# Reshaping a nanobody against Slit_2346

The starting design was a 125-residue nanobody set against the UPF0225 protein Slit_2346 from Pseudomonadota. All structures here were predicted, and every binding outcome was computed from them rather than measured.

Target: MKNQVTLCPCGSKKSFSACCAAYLDGSQIAATAEALMRSRYTAYAMLREDYLLATWHASARPASLGLAEDVPTKWLGLEVKRCEQQDADHAIVEFVARYKVGGRAYRLHEVSRFVRETGQWFYLDGDVG

Starting nanobody: EVQLLESGGGLVQPGGSLRLSCAASGRTLSDFKIGWFRQAPGKGREFVATINPSGRKAYYGDSVKGRFTISRDNSKNTAYLQMNSLRAEDTAVYYCAATPLGTFNYFKDKYYDYWGQGTQVTVSS

Folding the sequences together gives this model.
């Protein structure tokens, strides 16, 4: 049977190895806010808390997330609705993520803000709606 | 849907203690991260504490760390906030909040889906 784990969780329709793997293993830095956002979604799906904290802007970064200790979240999909680079160092990404917890499905709709500092993009915060 | 009801607020002297409770109905809390937020007169809503669904990881705002303890008892469908060494600046309405989303910035009130009506805590000499 074909193994479905080869597709990247972020919904790019590329394999994981051709998409988010290099960001998560640190061999490549995301060049755009969208690439960062997709890699962070994949990091949530793969419980890569270290990557999430490292790519979170320090002004809003939580001390930890406790991903491995929570009730498992099953990520069902990501849809990037729009990306807008507002200037060289500020961007937004609007997305919908669907997930399941305790047998119930939920969705998160966020307009996320990203800032670039020292050549690297960071997640700052977002408007949830 | 889940409904949250805070209790245990009141008037207390500086240095005193209070224990707030957040009772849930409608659904079990076992899938929810629970947070406490507070709002003092003339201020915005401030993050106080959060606890993951299992109860094993808790996080605190800087102003309360070391003095407040969040906990939960999933068998009683209730979360708690133990407040020790209370100060005048702790005076606020305290709100319990819940979210099934365990993965985003839990220090922001906008990520919590369900909210109680609040309970008043007043610390005065």
């Amino acid at each position: 049977m074909k193994n479905q784990v080869t597709l990247c969780p972020c919904g790019s329709k590329k394999s994981f190895s051709a998409c988010c793997a290099a960001y998560l293993d640190g061999s490549q830095i995301a060049a755009t806010a969208e690439a960062l956002m997709r890699s962070r979604y994949t990091a949530y799906a793969m419980l890569r808390e270290d990557y999430l904290l490292a790519t979170w802007h320090a002004s809003a970064r939580p001390a930890s997330l406790g991903l491995a200790e929570d009730v498992p979240t099953k990520w069902l999909g990501l849809e990037v609705k729009r990306c807008e680079q507002q200037d060289a160092d500020h961007a937004i990404v609007e997305f919908v993520a669907r997930y399941k917890v305790g047998g119930r499905a939920y969705r998160l709709h966020e307009v996320s803000r990203f800032v670039r500092e020292t050549g690297q993009w960071f997640y700052l915060d977002g408007d949830v709606g | 849907e889940v409904q949250l009801l805070e209790s245990g607020g009141g008037l207390v002297q500086p240095g005193g203690s209070l224990r707030l409770s957040c009772a849930a109905s409608g659904r079990t809390l076992s899938d929810f991260k629970i947070g406490w937020f507070r709002q003092a007169p003339g201020k915005g809503r401030e993050f106080v504490a959060t606890i993951n669904p299992s109860g094993r990881k808790a996080y605190y705002g800087d102003s309360v760390k070391g003095r407040f303890t969040i906990s939960r008892d999933n068998s009683k469908n209730t979360a708690y906030l133990q407040m020790n060494s209370l100060r005048a600046e702790d005076t606020a309405v305290y709100y319990c909040a819940a979210t099934p989303l365990g993965t985003f910035n839990y220090f922001k009130d906008k990520y919590y889906d369900y909210w109680g009506q609040g309970t008043q805590v007043t610390v005065s000499s």

Numbering runs sequentially along each chain, with no antibody scheme. Residues belong to the nanobody unless marked as the target's.

CDR3 made most of the interface. L101, T103 and F104 lay on a hydrophobic surface that included target Y44, W75, Y99 and L108, while Y111 hydrogen-bonded to target E110 and Y123. CDR2 followed the target from S64 to V71, past its acidic E69 and D70, and CDR1 reached target V101, R104 and Y106.

Each mutant was compared with the parent sequence, the best design so far, and only improvements were carried forward.

## 1. T103→V

In CDR3, T103 touched target Y44 and L67, with a backbone hydrogen bond to the former. The valine variant was predicted to bind about as tightly as the parent sequence. It kept those contacts and added target W75, suggesting that the hydroxyl was dispensable.

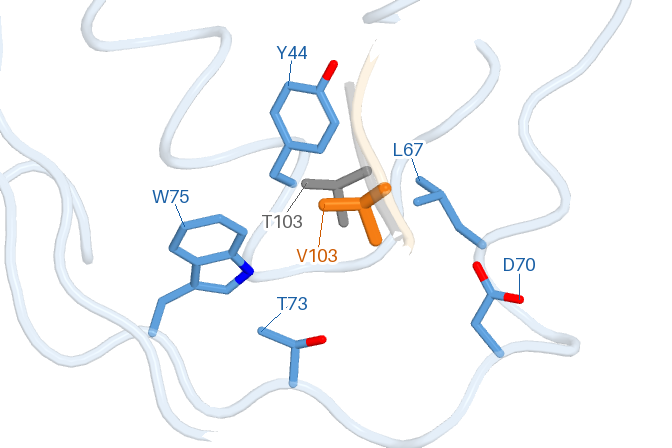
T103→V, old side chain gray and new orange, with target Y44, L67 and W75 in blue. Dashes in these pictures mark polar contacts in a single prediction; only those that persist from model to model count as bonds in the text.

## 2. N52→L

N52, in CDR2, hydrogen-bonded to target D70. The predicted outcome of leucine here was an improvement, and it entered the parent sequence. L52 rested against target D70 without the bond, so shape may have mattered more than polar pairing.

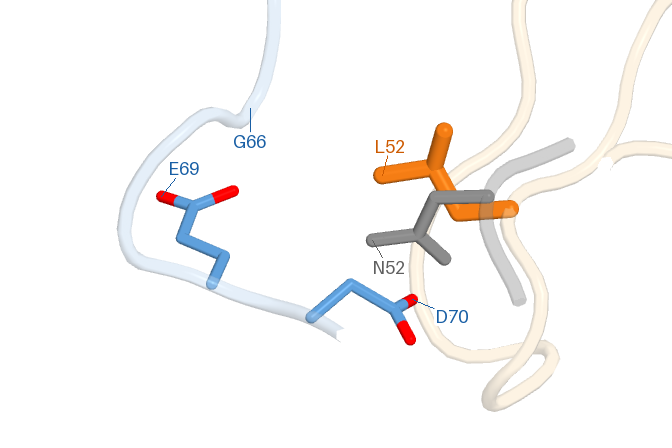
N52→L beside target G66, E69 and D70.

## 3. L101→M

CDR3's L101 lay against target W75 and Y99. My read on the methionine prediction: probably no real difference in affinity. M101 touched target V71 and V101 instead, apparently an even hydrophobic trade.

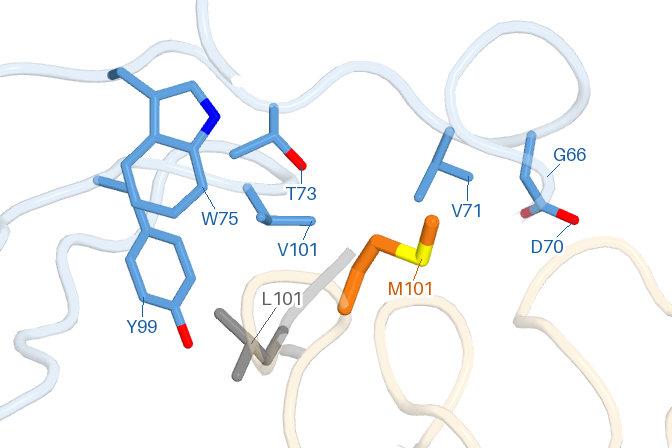
L101→M among target V71, W75, Y99 and V101.

## 4. F104→L, N105→K, Y106→E and F107→L

Along CDR3, F104 met target Y44 and L108, N105 met target W56, and Y106 and F107 both met target P62. Following these replacements, the nanobody was expected to bind less tightly. L104 retained target Y44, but the other three made little or no steady contact. Lost aromatic surface may explain this, though no single replacement can be blamed.

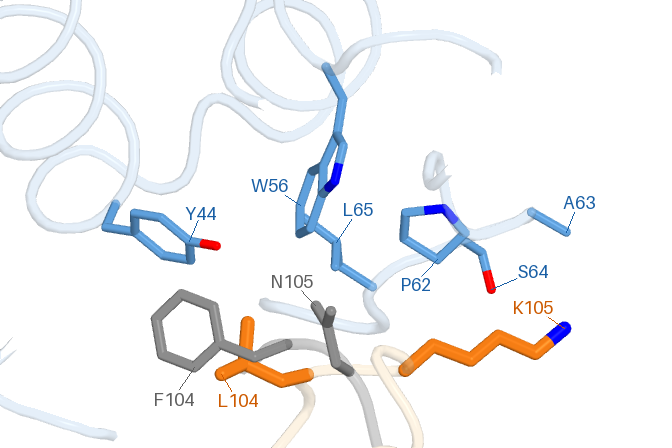
N105→K and F104→L near target Y44, W56 and L65, with the old binder overlaid on the new pose.

## 5. K110→G

K110, in CDR3, formed a salt bridge with target D127, bonded to the target G126 backbone and touched target V128, but sat near the target's positive R113. The glycine variant was predicted to match the parent sequence. G110 only grazed target V128, while K108 paired with target D125. That new bridge and reduced repulsion may have offset the losses.

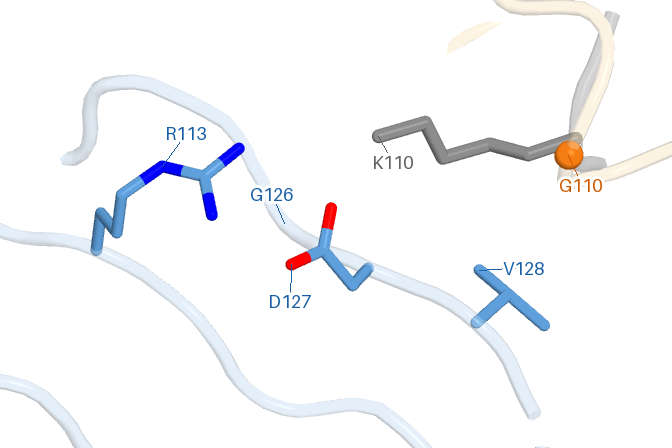
K110→G beside target R113, G126, D127 and V128.

## 6. Y106→S

The nanobody's Y106, in CDR3, leaned on target P62. The computed outcome of serine was essentially no change. S106 found no steady partner, suggesting that the ring had contributed little.

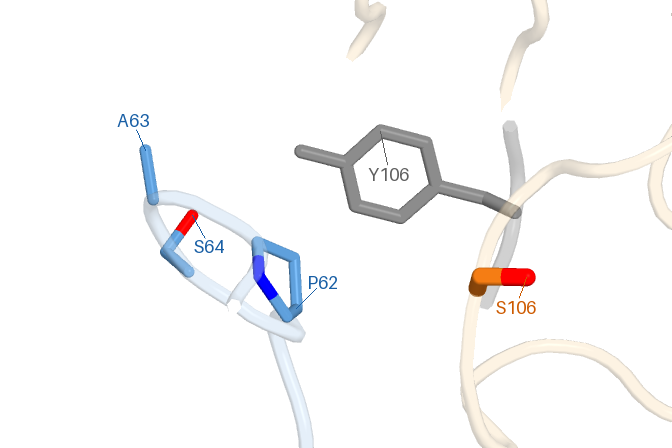
Y106→S near target P62, A63 and S64.

## 7. Y111→I

CDR3's Y111 contacted target L108, E110 and V128 and hydrogen-bonded to target E110 and Y123. My read on the isoleucine model: probably a large loss in affinity. I111 kept only target V128, and K110 lost its bond to target G126. This site seemed to need tyrosine's reach and hydroxyl.

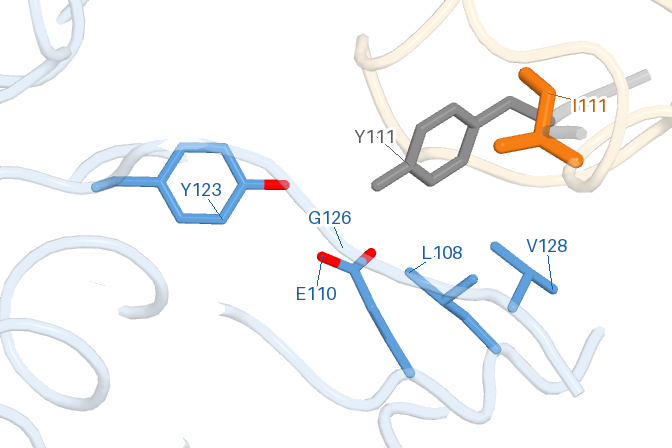
Y111→I with target L108, E110, Y123 and V128.

## 8. K57→H

K57, in CDR2, only brushed target S64 and E69. With histidine, the nanobody was expected to bind about as tightly as before. H57 touched target G66 and hydrogen-bonded to target E69, but losses elsewhere, including Y111's bond to target E110, may have cancelled the benefit.

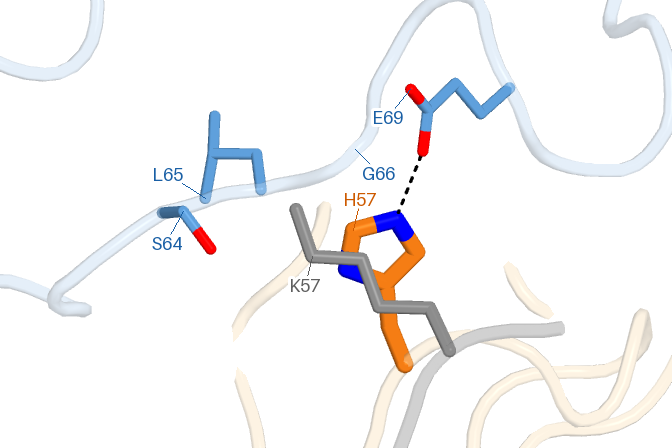
K57→H beside target S64, G66 and E69.

## 9. G102→F

CDR3's G102 scarcely reached target L67 and T73. The phenylalanine variant was predicted to bind less tightly. Its ring contacted target Y44, L67, T73, W75 and Y99, yet L101 lost target Y99 and Y111 lost target E110. The added bulk probably disturbed the rest of the loop.

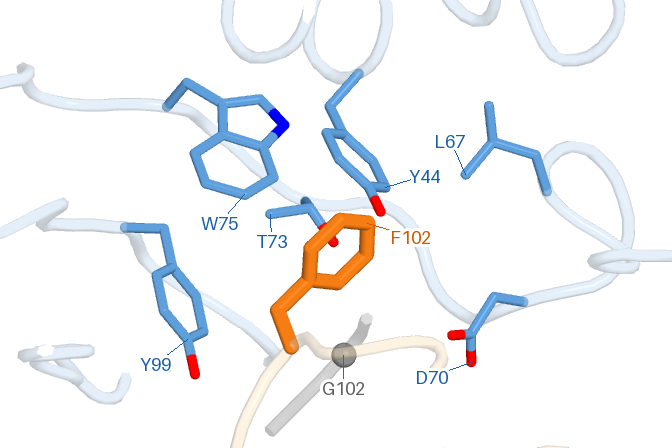
G102→F among target Y44, W75 and Y99, with the old binder overlaid on the new pose.

## 10. D31→T, G102→N, N105→W and Y111→I

CDR1's D31 touched target V101. In CDR3, G102 skimmed target L67 and T73, N105 met target W56, and Y111 bonded to target E110 and Y123. The predicted outcome of replacing all four was a large loss.

The pose shifted. T31 kept its partner, N102 bonded to target T73 and Y99, and W105 took over Y111's hydrogen-bond partners, while I111 touched only target V128. Y111→I, damaging alone, was the likeliest cause.

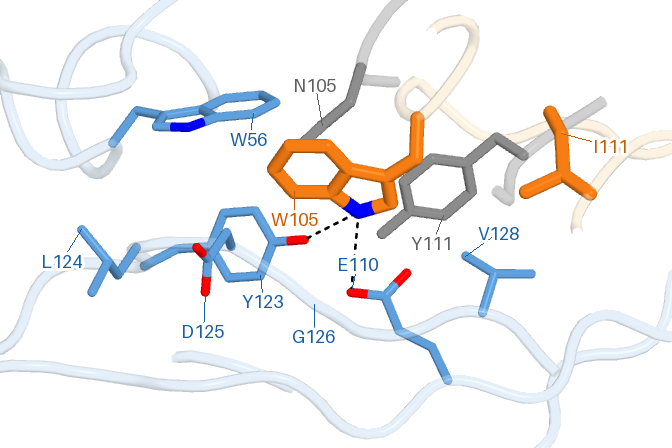
N105→W and Y111→I with target W56, E110, Y123 and V128.

## 11. Y59→G

Y59, in CDR2, lay against target S64 and hydrogen-bonded to it. My read on the glycine prediction: probably a loss in affinity. G59 made no lasting contact, so the tyrosine had likely helped secure this edge.

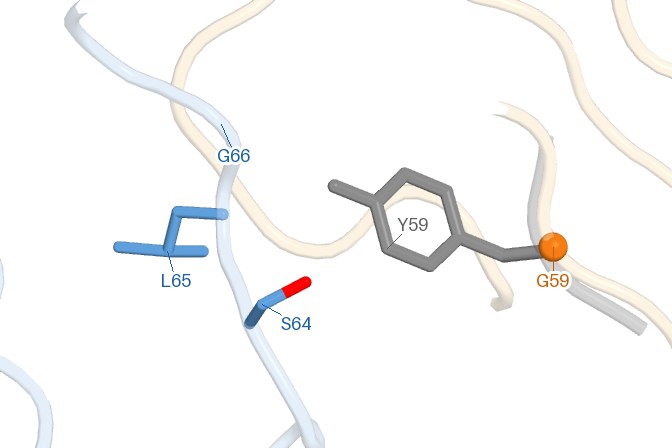
Y59→G beside target S64, L65 and G66.

## 12. Y106→N

The parent sequence still had Y106 against target P62. Following the change to asparagine, binding was expected to stay about the same. Like serine, it held no steady contact, again suggesting a tolerant position.

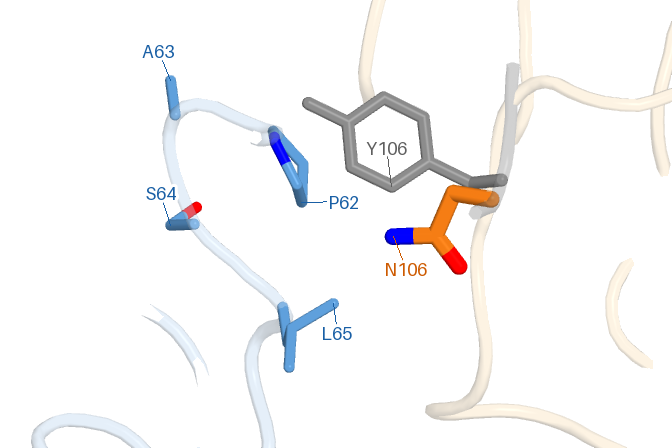
Y106→N near target P62 through L65.

## 13. P53→M

CDR2's P53 sat against target D70 and V71. The methionine variant was predicted to bind more tightly and became the parent sequence. M53 touched target V71 and V101, its backbone bonded to target D70, and S54 bonded to the target E69 backbone. Longer hydrophobic reach and a backbone freed from proline's ring may both have helped.

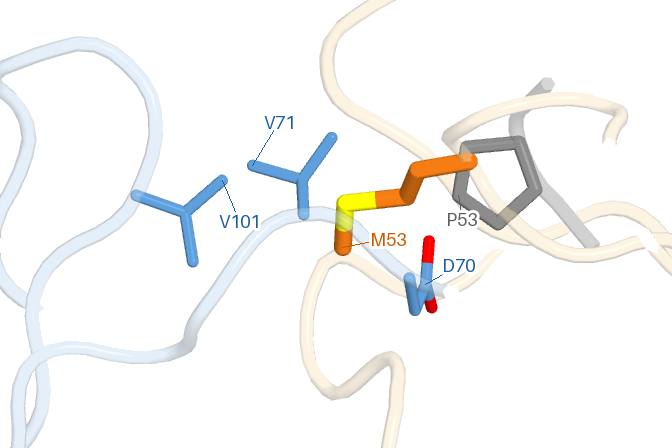
P53→M with target D70, V71 and V101.

## 14. P100→V

P100, in CDR3, contacted target Y99 and Y106. The computed outcome of valine was a loss. Of those two rings, V100 kept only target Y106, which may explain the decline.

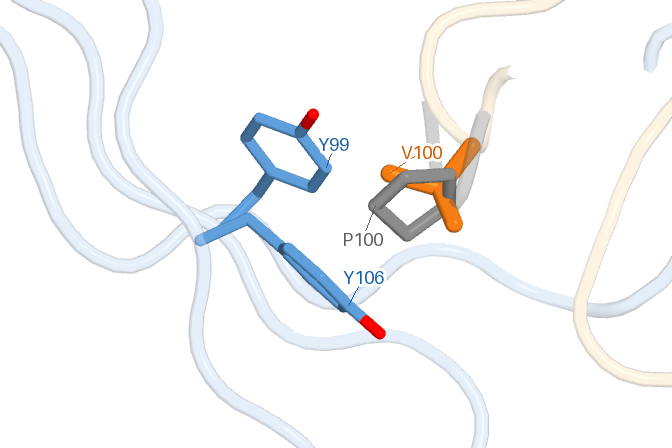
P100→V beside target Y99 and Y106.

## 15. M53→D

M53 spanned target V71 and V101 and bonded to target D70. My read on the aspartate model: probably a large loss in affinity. D53 bonded to the target V71 backbone but lost target V101, and S54 let go of target D70. Placing a negative charge beside that target aspartate likely compounded the lost hydrophobic contact.

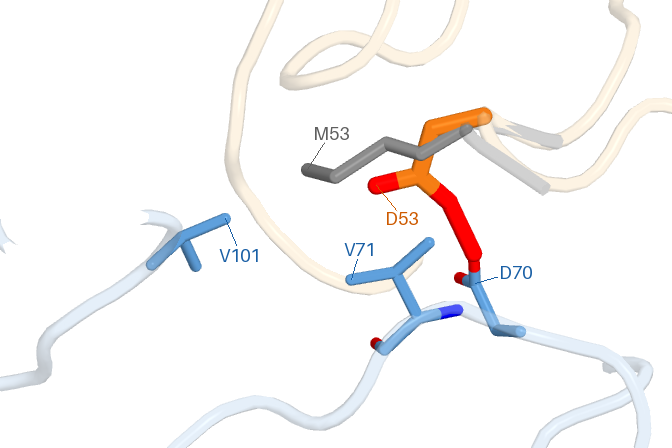
M53→D with target D70, V71 and V101.

## 16. L29→I, P100→V, G102→V and F104→G

CDR1's L29 had no steady contact. In CDR3, P100 met target Y99 and Y106, G102 grazed target D70 and T73, and F104 met target Y44 and L108. Following these replacements, the nanobody was expected to bind more tightly, and all four were kept.

V100 made a backbone hydrogen bond to target Y99, and V102 settled against target W75 and Y99. I29 stayed off the interface, G104 made only glancing contacts, and N105 moved from target W56 to target A60 and P62. Since P100→V alone had hurt, the loop may have rearranged cooperatively, but no single replacement can take the credit.

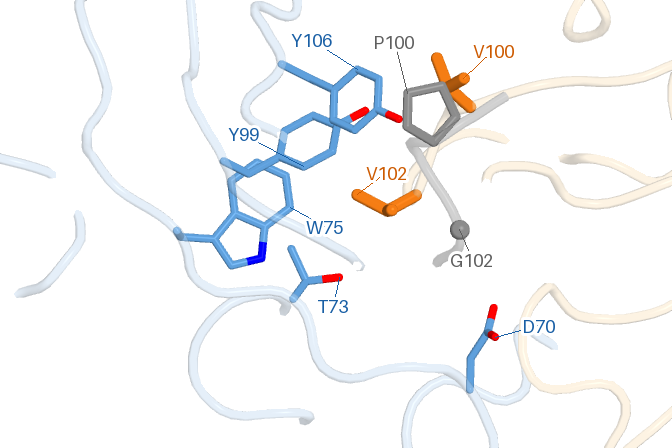
G102→V and P100→V with target W75, Y99 and Y106.

## The final design and what the target wants

The best design carried L29→I, N52→L, P53→M, P100→V, G102→V and F104→G. It was predicted to bind far better than the start, with a confidently modelled interface.

Final nanobody: EVQLLESGGGLVQPGGSLRLSCAASGRTISDFKIGWFRQAPGKGREFVATILMSGRKAYYGDSVKGRFTISRDNSKNTAYLQMNSLRAEDTAVYYCAATVLVTGNYFKDKYYDYWGQGTQVTVSS

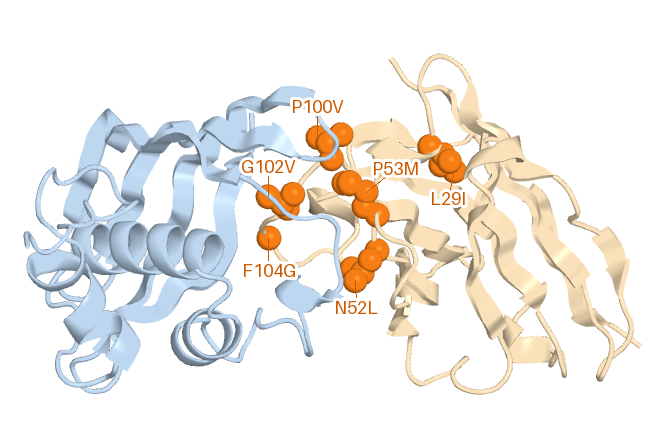
The final complex, target pale blue and nanobody pale orange, with changed side chains as orange spheres.

In CDR2, the predictions favored hydrophobic side chains despite the acidic neighbors: leucine at 52 along target E69 and D70, and methionine at 53 reaching target V71 and V101. They also favored keeping Y59 against target S64.

In CDR3, they favored moderate hydrophobic bulk against target W75, Y99 and Y106, with valines at 100 and 102 in a set that included glycine at 104. Tyrosine at 111 was strongly preferred to isoleucine, although it was no longer among the final model's contacts. Positions 57, 101, 103, 106 and 110 tolerated the single replacements tried.

The predictions argued against a negative charge at 53, phenylalanine at 102 or valine at 100 as lone changes, and stripping the aromatics from 104, 106 and 107 together.